The target is a glutaredoxin-like protein from Sophophora, the C5orf63 homolog isoform X2, or possibly one domain of it. The binder is a nanobody, numbered sequentially along its chain rather than by an antibody scheme.

Target sequence: MKLNILRYTELPPGHVLPILTLYTKEPCPLCDDLVAQLEDKFAGQFELKKVFIDKKENVRYLRLFRHDIPVLFFNGQFLCMHRLNEDALTERLAAFKNDMEASQMD

Starting nanobody: QVQLQESGGGLVQPGGSLRLSCAASGSILLILTTGWYRQTPGNQRELVATIYSDGGLEYADSLKGRFTISRENAENTVYLQMNSLKPEDTAIYYCKYLVITRSGELSSYWGQGTQVTVSS

Predicted starting complex, target first:
């Protein structure tokens, strides 16, 4: 069966992943540890966007976060800093899935 | 969820000094910047001075040397020491805090504004 040419509904749940924004630099052993934990325990549940605060175009973020990296945001909302908060991320991911499923229940 | 309390404005003669203060209270996890802006009628707010989380300072070029920004971290209070005041410094001065709240929101908060008037 062909799908509707005109779609009235939102994309299926799981098609859209939340964006995690990580403020980081090289080298940053704590940042590397956080990324490893994300990939170990949450693979496939997010898209990761790294912002390297030590790059010239990112000097604004260097002034904000240099003493607190890694700093992690979930869809633009602060999640944690210094180390991964797995419980907080689990909770945010569950809430994101629920919101996506509610949007599909029209 | 974050409140700012400004004080220290008023009327002063040219050449005089004033010290503005702005205390932040509420559900603050991290202060990213704090600073002062000023505004005259019909104009945009302009930067006066900013302190960054890492302690870095930024001043408007025209005010450097006369104004000094400082902070007291234990009380979440920022100060603006204004010396050698001129009539053109007459404006409403606003403190600004850029914070991450304990609920995870990244937001700017502004004080109510304090009038500084420099006239003979």
């Amino acid at each position: 069966m062909k799908l509707n040419i005109l779609r009235y509904t939102e994309l299926p749940p799981g098609h859209v992943l939340p964006i995690l924004t990580l403020y980081t630099k090289e080298p940053c052993p704590l940042c590397d540890d956080l990324v490893a934990q994300l990939e170990d325990k949450f693979a496939g549940q997010f898209e990761l966007k790294k912002v390297f605060i030590d790059k010239k175009e990112n000097v604004r973020y260097l002034r904000l976060f240099r003493h607190d990296i890694p700093v992690l945001f979930f869809n633009g909302q602060f999640l944690c800093m210094h180390r991964l908060n797995e419980d907080a991320l689990t909770e945010r991911l569950a809430a994101f899935k629920n919101d996506m499923e509610a949007s599909q229940m029209d | 969820q974050v409140q700012l309390q400004e004080s220290g404005g008023g009327l002063v003669q040219p050449g005089g000094s004033l010290r503005l203060s702005c205390a932040a209270s509420g559900s603050i996890l991290l202060i990213l910047t704090t600073g002062w802006y000023r505004q005259t009628p019909g104009n945009q707010r302009e930067l006066v001075a900013t302190i960054y989380s890492d302690g870095g300072l930024e001043y408007a070029d025209s005010l450097k040397g006369r104004f000094t920004i400082s902070r007291e971290n234990a009380e979440n209070t920022v100060y603006l020491q204004m010396n050698s005041l001129k009539p053109e410094d007459t404006a409403i001065y606003y403190c600004k805090y850029l914070v991450i709240t304990r609920s995870g929101e990244l937001s700017s908060y502004w004080g109510q504004g304090t009038q500084v008037t420099v006239s003979s």

The site on the target runs from a helix (L62 to F65) through a loop (R66 to D68) to strands carrying F73, Q77, F78 and M81. Every structure and binding outcome here comes from computation, and none from measurement. Edited residues always belong to the binder, and the residues they contact to the target.

In CDR2, D54 pairs its backbone with R63 and forms a salt bridge with R66, while the backbone of S103 in CDR3 hydrogen-bonds to Q77. Will the target be bound less tightly after D54P+S103D?

Prediction: Yes, less tightly. No reliable pose emerges. Proline has no backbone NH and restricts the loop, which may disturb the pairing with R63, but the added charge at 103 could also matter.

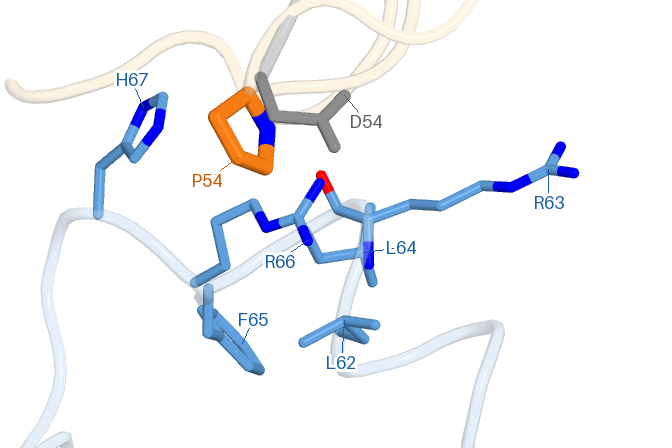
D54P is shown near target R63, R66 and H67, with the old side chain gray, the new one orange and target residues blue. Only one of the repeated predictions is pictured each time, with dashes for its possible hydrogen bonds; the text goes by what most predictions agree on, which may be fewer bonds.

In CDR3, I100 rests against F78, and G104 pairs with that residue's backbone. Could I100M+G104F cost the binder some of its grip?

Prediction: Yes, the grip loosens greatly, and the binder cannot be placed with confidence. A phenyl ring may crowd the backbone pairing, or flexible methionine may fit F78 less well.

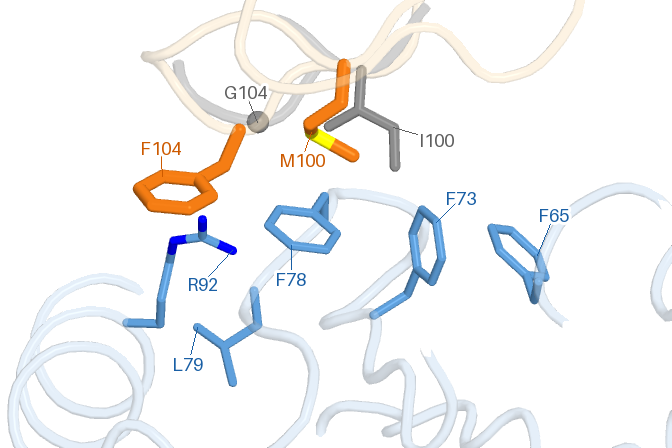
I100M+G104F is shown with target F65, F73 and F78.

How would you characterise binding after I100A+G104V, at the same two contacts with F78?

Prediction: Severely impaired, with no trustworthy pose. Alanine removes hydrophobic surface and valine restricts a flexible backbone, so either could be responsible.

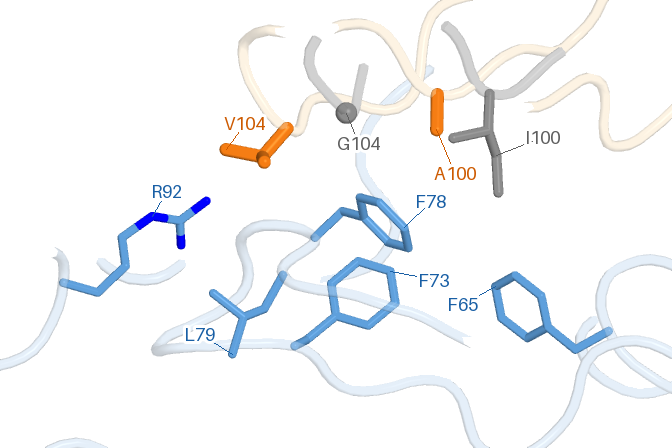
I100A+G104V is shown beside target F73, F78 and L79.

D54 engages R63 and R66, and S103 bonds to Q77. Is binding increased, decreased or unchanged by D54Y+S103V?

Prediction: Essentially unchanged. Y54 gives up the aspartate's contacts and lies against H67, V103 keeps the backbone bond to Q77, and binder L30 reaches F78. New packing may offset the lost salt bridge. The edits are not kept.

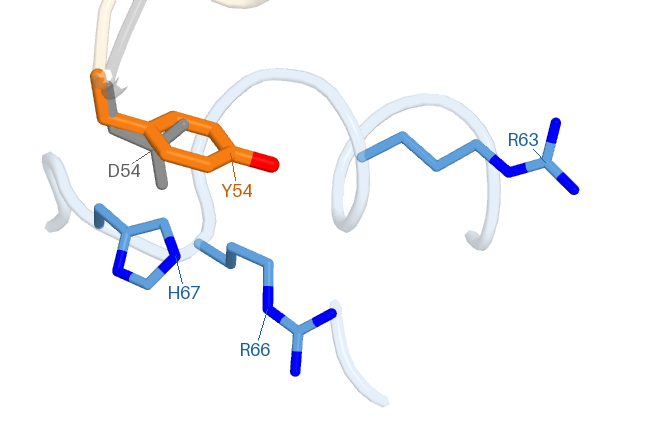
D54Y is shown among target R63, R66 and H67.

L32 in CDR1 sits against F65, and S53 in CDR2 against L64. What is L32Y+S53L likely to do to binding?

Prediction: Likely diminish it sharply. The pose becomes uncertain. Tyrosine may be too bulky beside F65, though its effect cannot be separated from the leucine's.

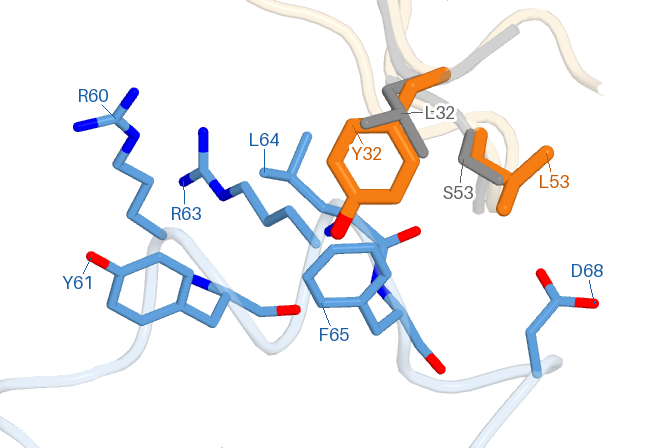
L32Y+S53L is shown near target L64, F65 and D68.

If S53R alone were built, replacing the serine that touches L64, would it beat the best design so far?

Prediction: Most likely, yes. R53 forms a salt bridge with D68, and binder L30 settles against M81. The long, positive side chain probably helps by reaching a carboxylate that serine cannot. This candidate becomes the best design so far.

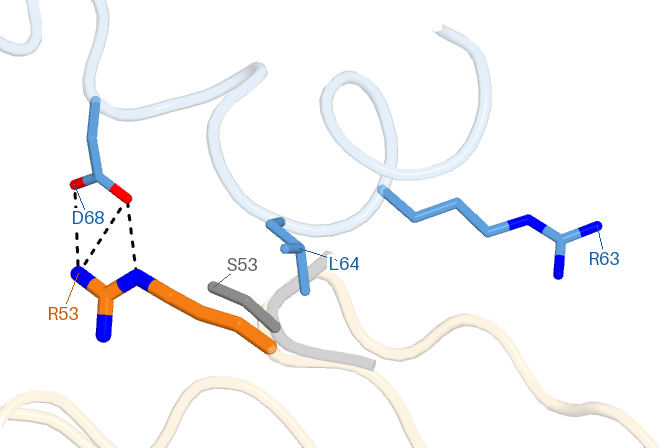
S53R is shown with target R63, L64 and D68.

L32 now touches both L64 and F65, while D54 lies against R63 and bridges to R66. Will the target be bound less tightly after L32G+D54N?

Prediction: Yes, much less tightly, with no dependable pose. Since an earlier candidate held level without the charge at 54, the missing leucine side chain is the likelier cause.

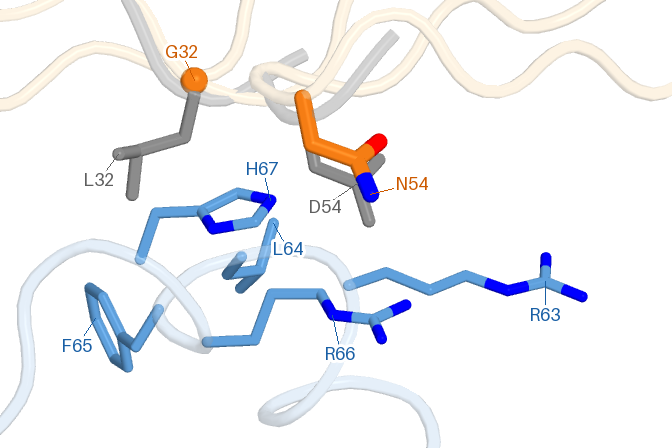
L32G+D54N is shown near target L64, F65 and R66.

R53 bridges to D68, and G56 in CDR2 makes no lasting contact. Could R53S+G56N cost the binder some grip?

Prediction: Yes, the grip loosens. S53 hydrogen-bonds to the backbones of R63 and L64, N56 touches R63, and binder L29 and L30 meet M81 and D68, respectively. However, the salt bridge is gone, as are the backbone bonds of S103 and G104. These losses seem to outweigh the gains.

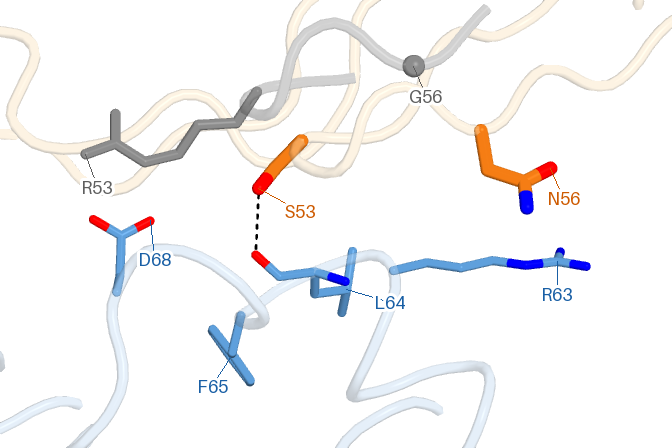
R53S+G56N is shown with target R63, L64 and D68.

Y52 in CDR2 lies against R63. How would you characterise binding after Y52S?

Prediction: Severely impaired, and the binder has no convincing placement. This single edit shows that the tyrosine matters, probably because its ring offers the arginine a broad surface that serine lacks.

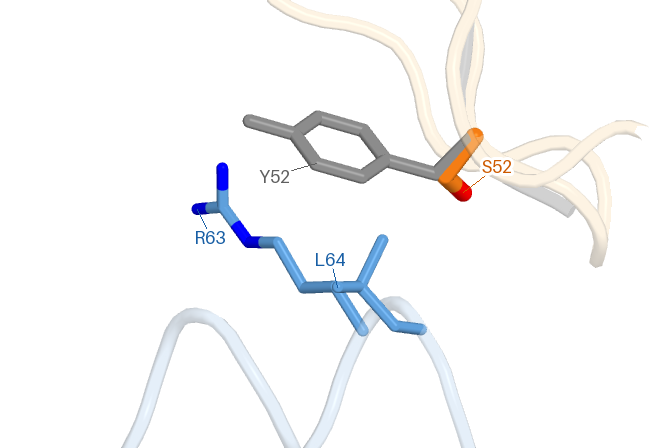
Y52S is shown beside target R63 and L64.

L30 in CDR1 touches M81, while L106 in CDR3 currently has no stable contact. Is binding increased, decreased or unchanged by L30R+L106I?

Prediction: Greatly decreased, without a reliable pose. Putting a charge against nonpolar M81 looks more disruptive than exchanging leucine for its isomer.

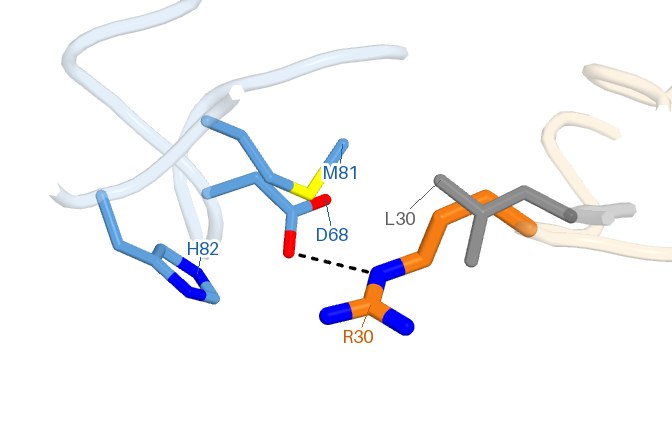
L30R is shown near target D68, M81 and H82.

With L30 against M81 and I100 against F78, what is L30I+I100T likely to do?

Prediction: Likely weaken binding a great deal. The complex is no longer confidently modelled. Threonine is smaller and more polar beside F78, and isoleucine's different branching may also fit poorly at 30.

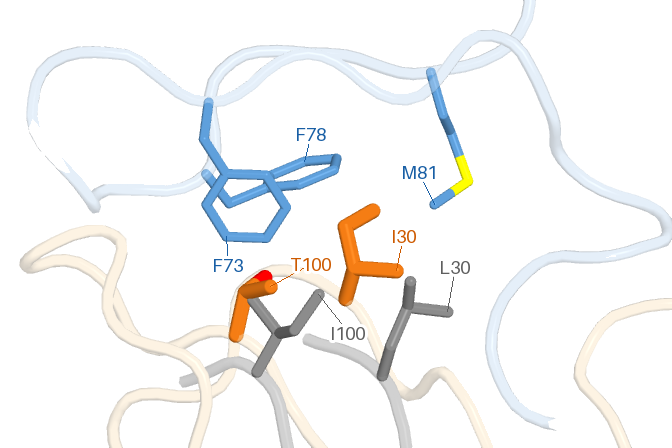
L30I+I100T is shown with target F73, F78 and M81.

Y52 and D54 both touch R63, and D54 also bridges to R66. Would Y52K+D54E beat the best design so far?

Prediction: Probably not; it would fall far short, with no credible pose. Lysine removes the ring and brings a positive charge near R63, which could be enough to explain the loss.

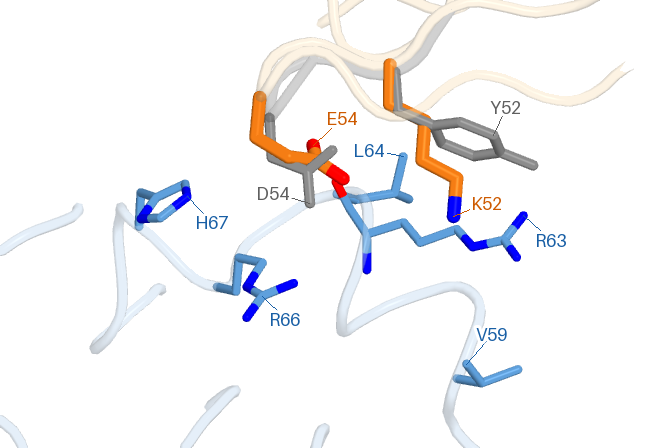
Y52K+D54E is shown near target R63, L64 and R66.

L32 covers L64 and F65, next to where Y52 meets R63. Will the target be bound less tightly after L32D+Y52H?

Prediction: Yes, far less tightly, and the pose is unresolved. Aspartate suits a hydrophobic patch poorly, and histidine's smaller ring may not stand in for tyrosine.

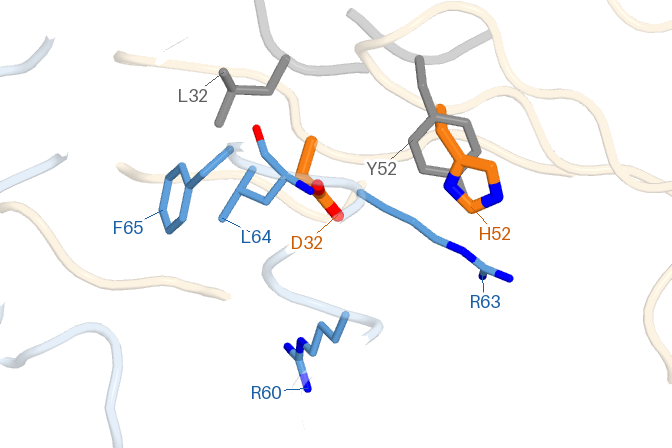
L32D+Y52H is shown with target R63, L64 and F65.

Could L30V+Y52E, which changes the residues touching M81 and R63, cost the binder some grip?

Prediction: Yes, the grip loosens greatly. E52 forms a salt bridge with R63, and binder D54 hydrogen-bonds to H67. But V30 loses M81, L32 leaves L64, and D54 no longer lies against R66. Charge pairing apparently cannot replace the lost packing.

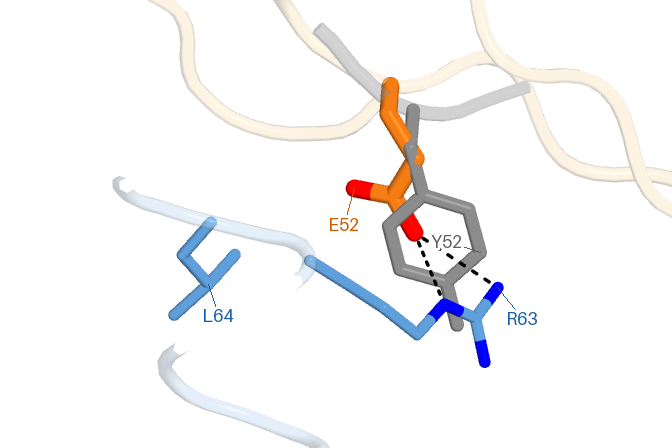
Y52E is shown beside target R63 and L64.

Neither G56 in CDR2 nor E105 in CDR3 holds a lasting contact. How would you characterise binding after G56S+E105Y?

Prediction: Improved. Y105 lies against Q77 and hydrogen-bonds to it, S56 only grazes R63, and binder I100 and L106 both gain contact with F73. The contacts suggest that tyrosine contributes more, though neither edit is tested alone. Both are carried forward.

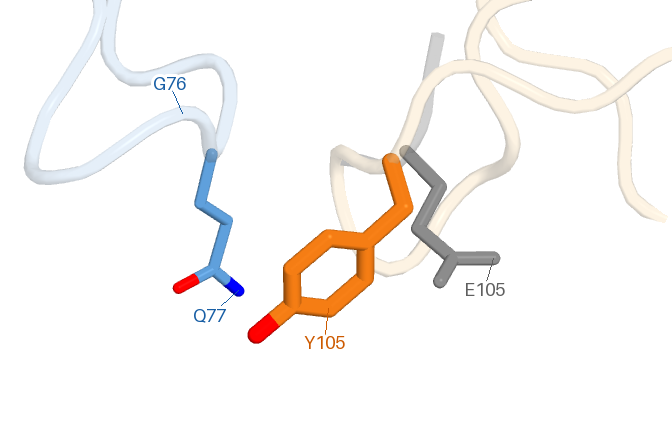
E105Y is shown with target G76 and Q77.

D54 pairs with the R63 backbone and bridges to R66, and S103 bonds to Q77. Is binding increased, decreased or unchanged by D54E+S103V?

Prediction: Decreased. E54 keeps the salt bridge and touches H67 but loses the backbone pairing, while V103 retains its bond. Binder Y52 and L98 take over L64 from L32 and R53, S56 bonds to R63, and I100 leaves F73. The longer acid may shift the fit unfavorably.

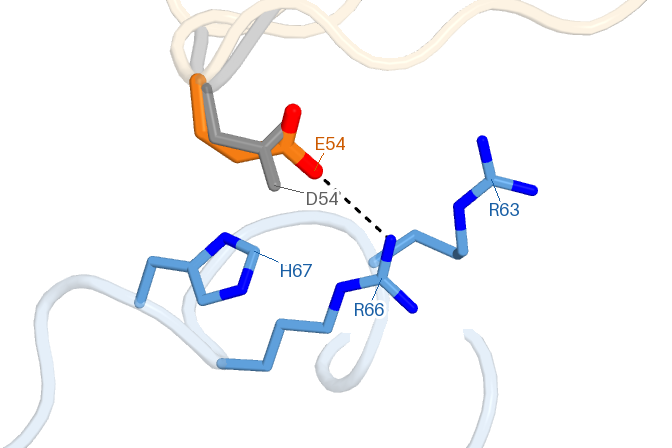
D54E is shown among target R63, R66 and H67.

L106 now touches F73, and S108, also in CDR3, has no regular contact. What is L106I+S108D likely to do?

Prediction: Likely enhance binding. I106 stays against F73, D108 makes no steady contact, and binder Y105 extends its packing to G76. These small changes do not clearly explain the gain. Both edits join the best design so far.

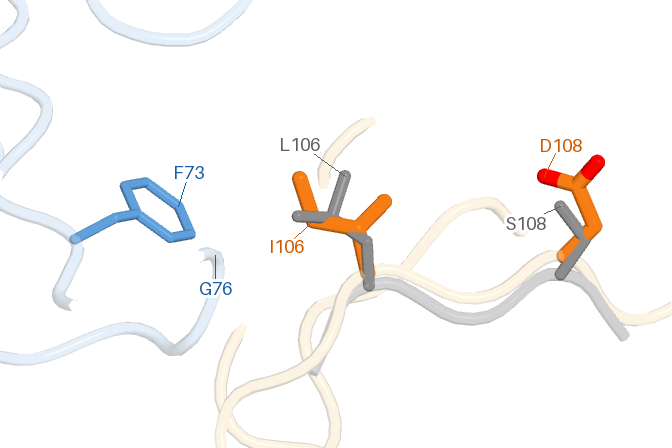
L106I+S108D is shown near target F73 and G76.

D54 engages R63 and R66, and G104 pairs with the F78 backbone. Would D54E+G104H beat the best design so far?

Prediction: Probably not; it would fall short. H104 keeps the pairing, lies against Q77 and F78, and adds hydrogen bonds to the F78 backbone and R92. S56 also bonds to R63. Yet E54, though still paired with R63, loses R66, while L32 leaves L64 and Y105 leaves G76. The added contacts may come at the expense of the surrounding fit.

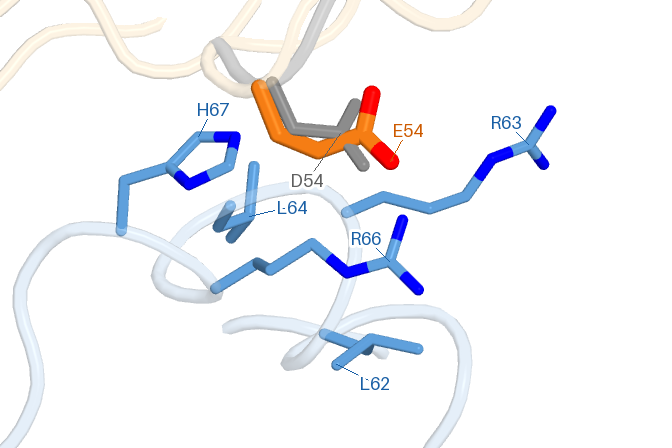
D54E is shown with target R63, L64, R66 and H67.

The best design overall carries S53R+G56S+E105Y+L106I+S108D. It is predicted to bind far better than the starting nanobody, through a confidently modelled interface.

Final nanobody: QVQLQESGGGLVQPGGSLRLSCAASGSILLILTTGWYRQTPGNQRELVATIYRDGSLEYADSLKGRFTISRENAENTVYLQMNSLKPEDTAIYYCKYLVITRSGYISDYWGQGTQVTVSS

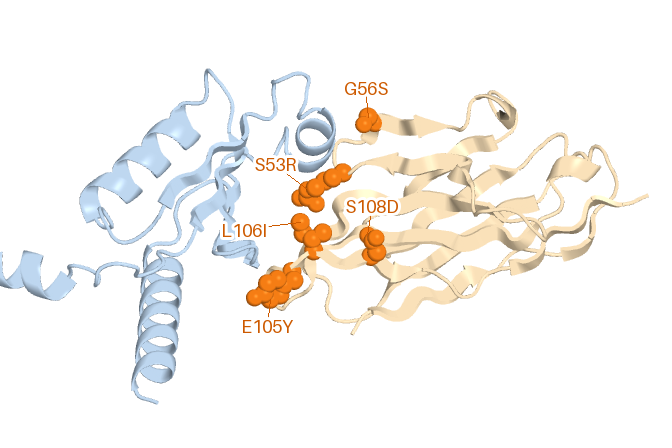
The whole final complex is shown with the target pale blue, the binder pale orange and the side chains that differ from the start as orange spheres.

What does this target want from a binder? Around its helix and loop, the predictions favor tyrosine at binder position 52 against R63 and arginine at 53 to reach D68, each supported by a single-edit candidate. Binder D54 and E58 complement R66 and R63, although a candidate with tyrosine at 54 holds level.

On the nonpolar surface, they favor leucines at 29 and 30 against F78, leucine at 32 against L64 and F65, and isoleucine at 100 against F73 and F78. In CDR3, the backbones of S103 and G104 bond to Q77 and F78, Y105 covers G76 and Q77, and I106 meets F73.

The predictions argue against replacing Y52, shrinking or charging the hydrophobic contacts, enlarging G104 or lengthening D54 to glutamate. Apart from Y52, these cautions rest on paired edits, so each position's share is uncertain. A new salt bridge or hydrogen bond is no guarantee of better predicted binding when existing packing is lost.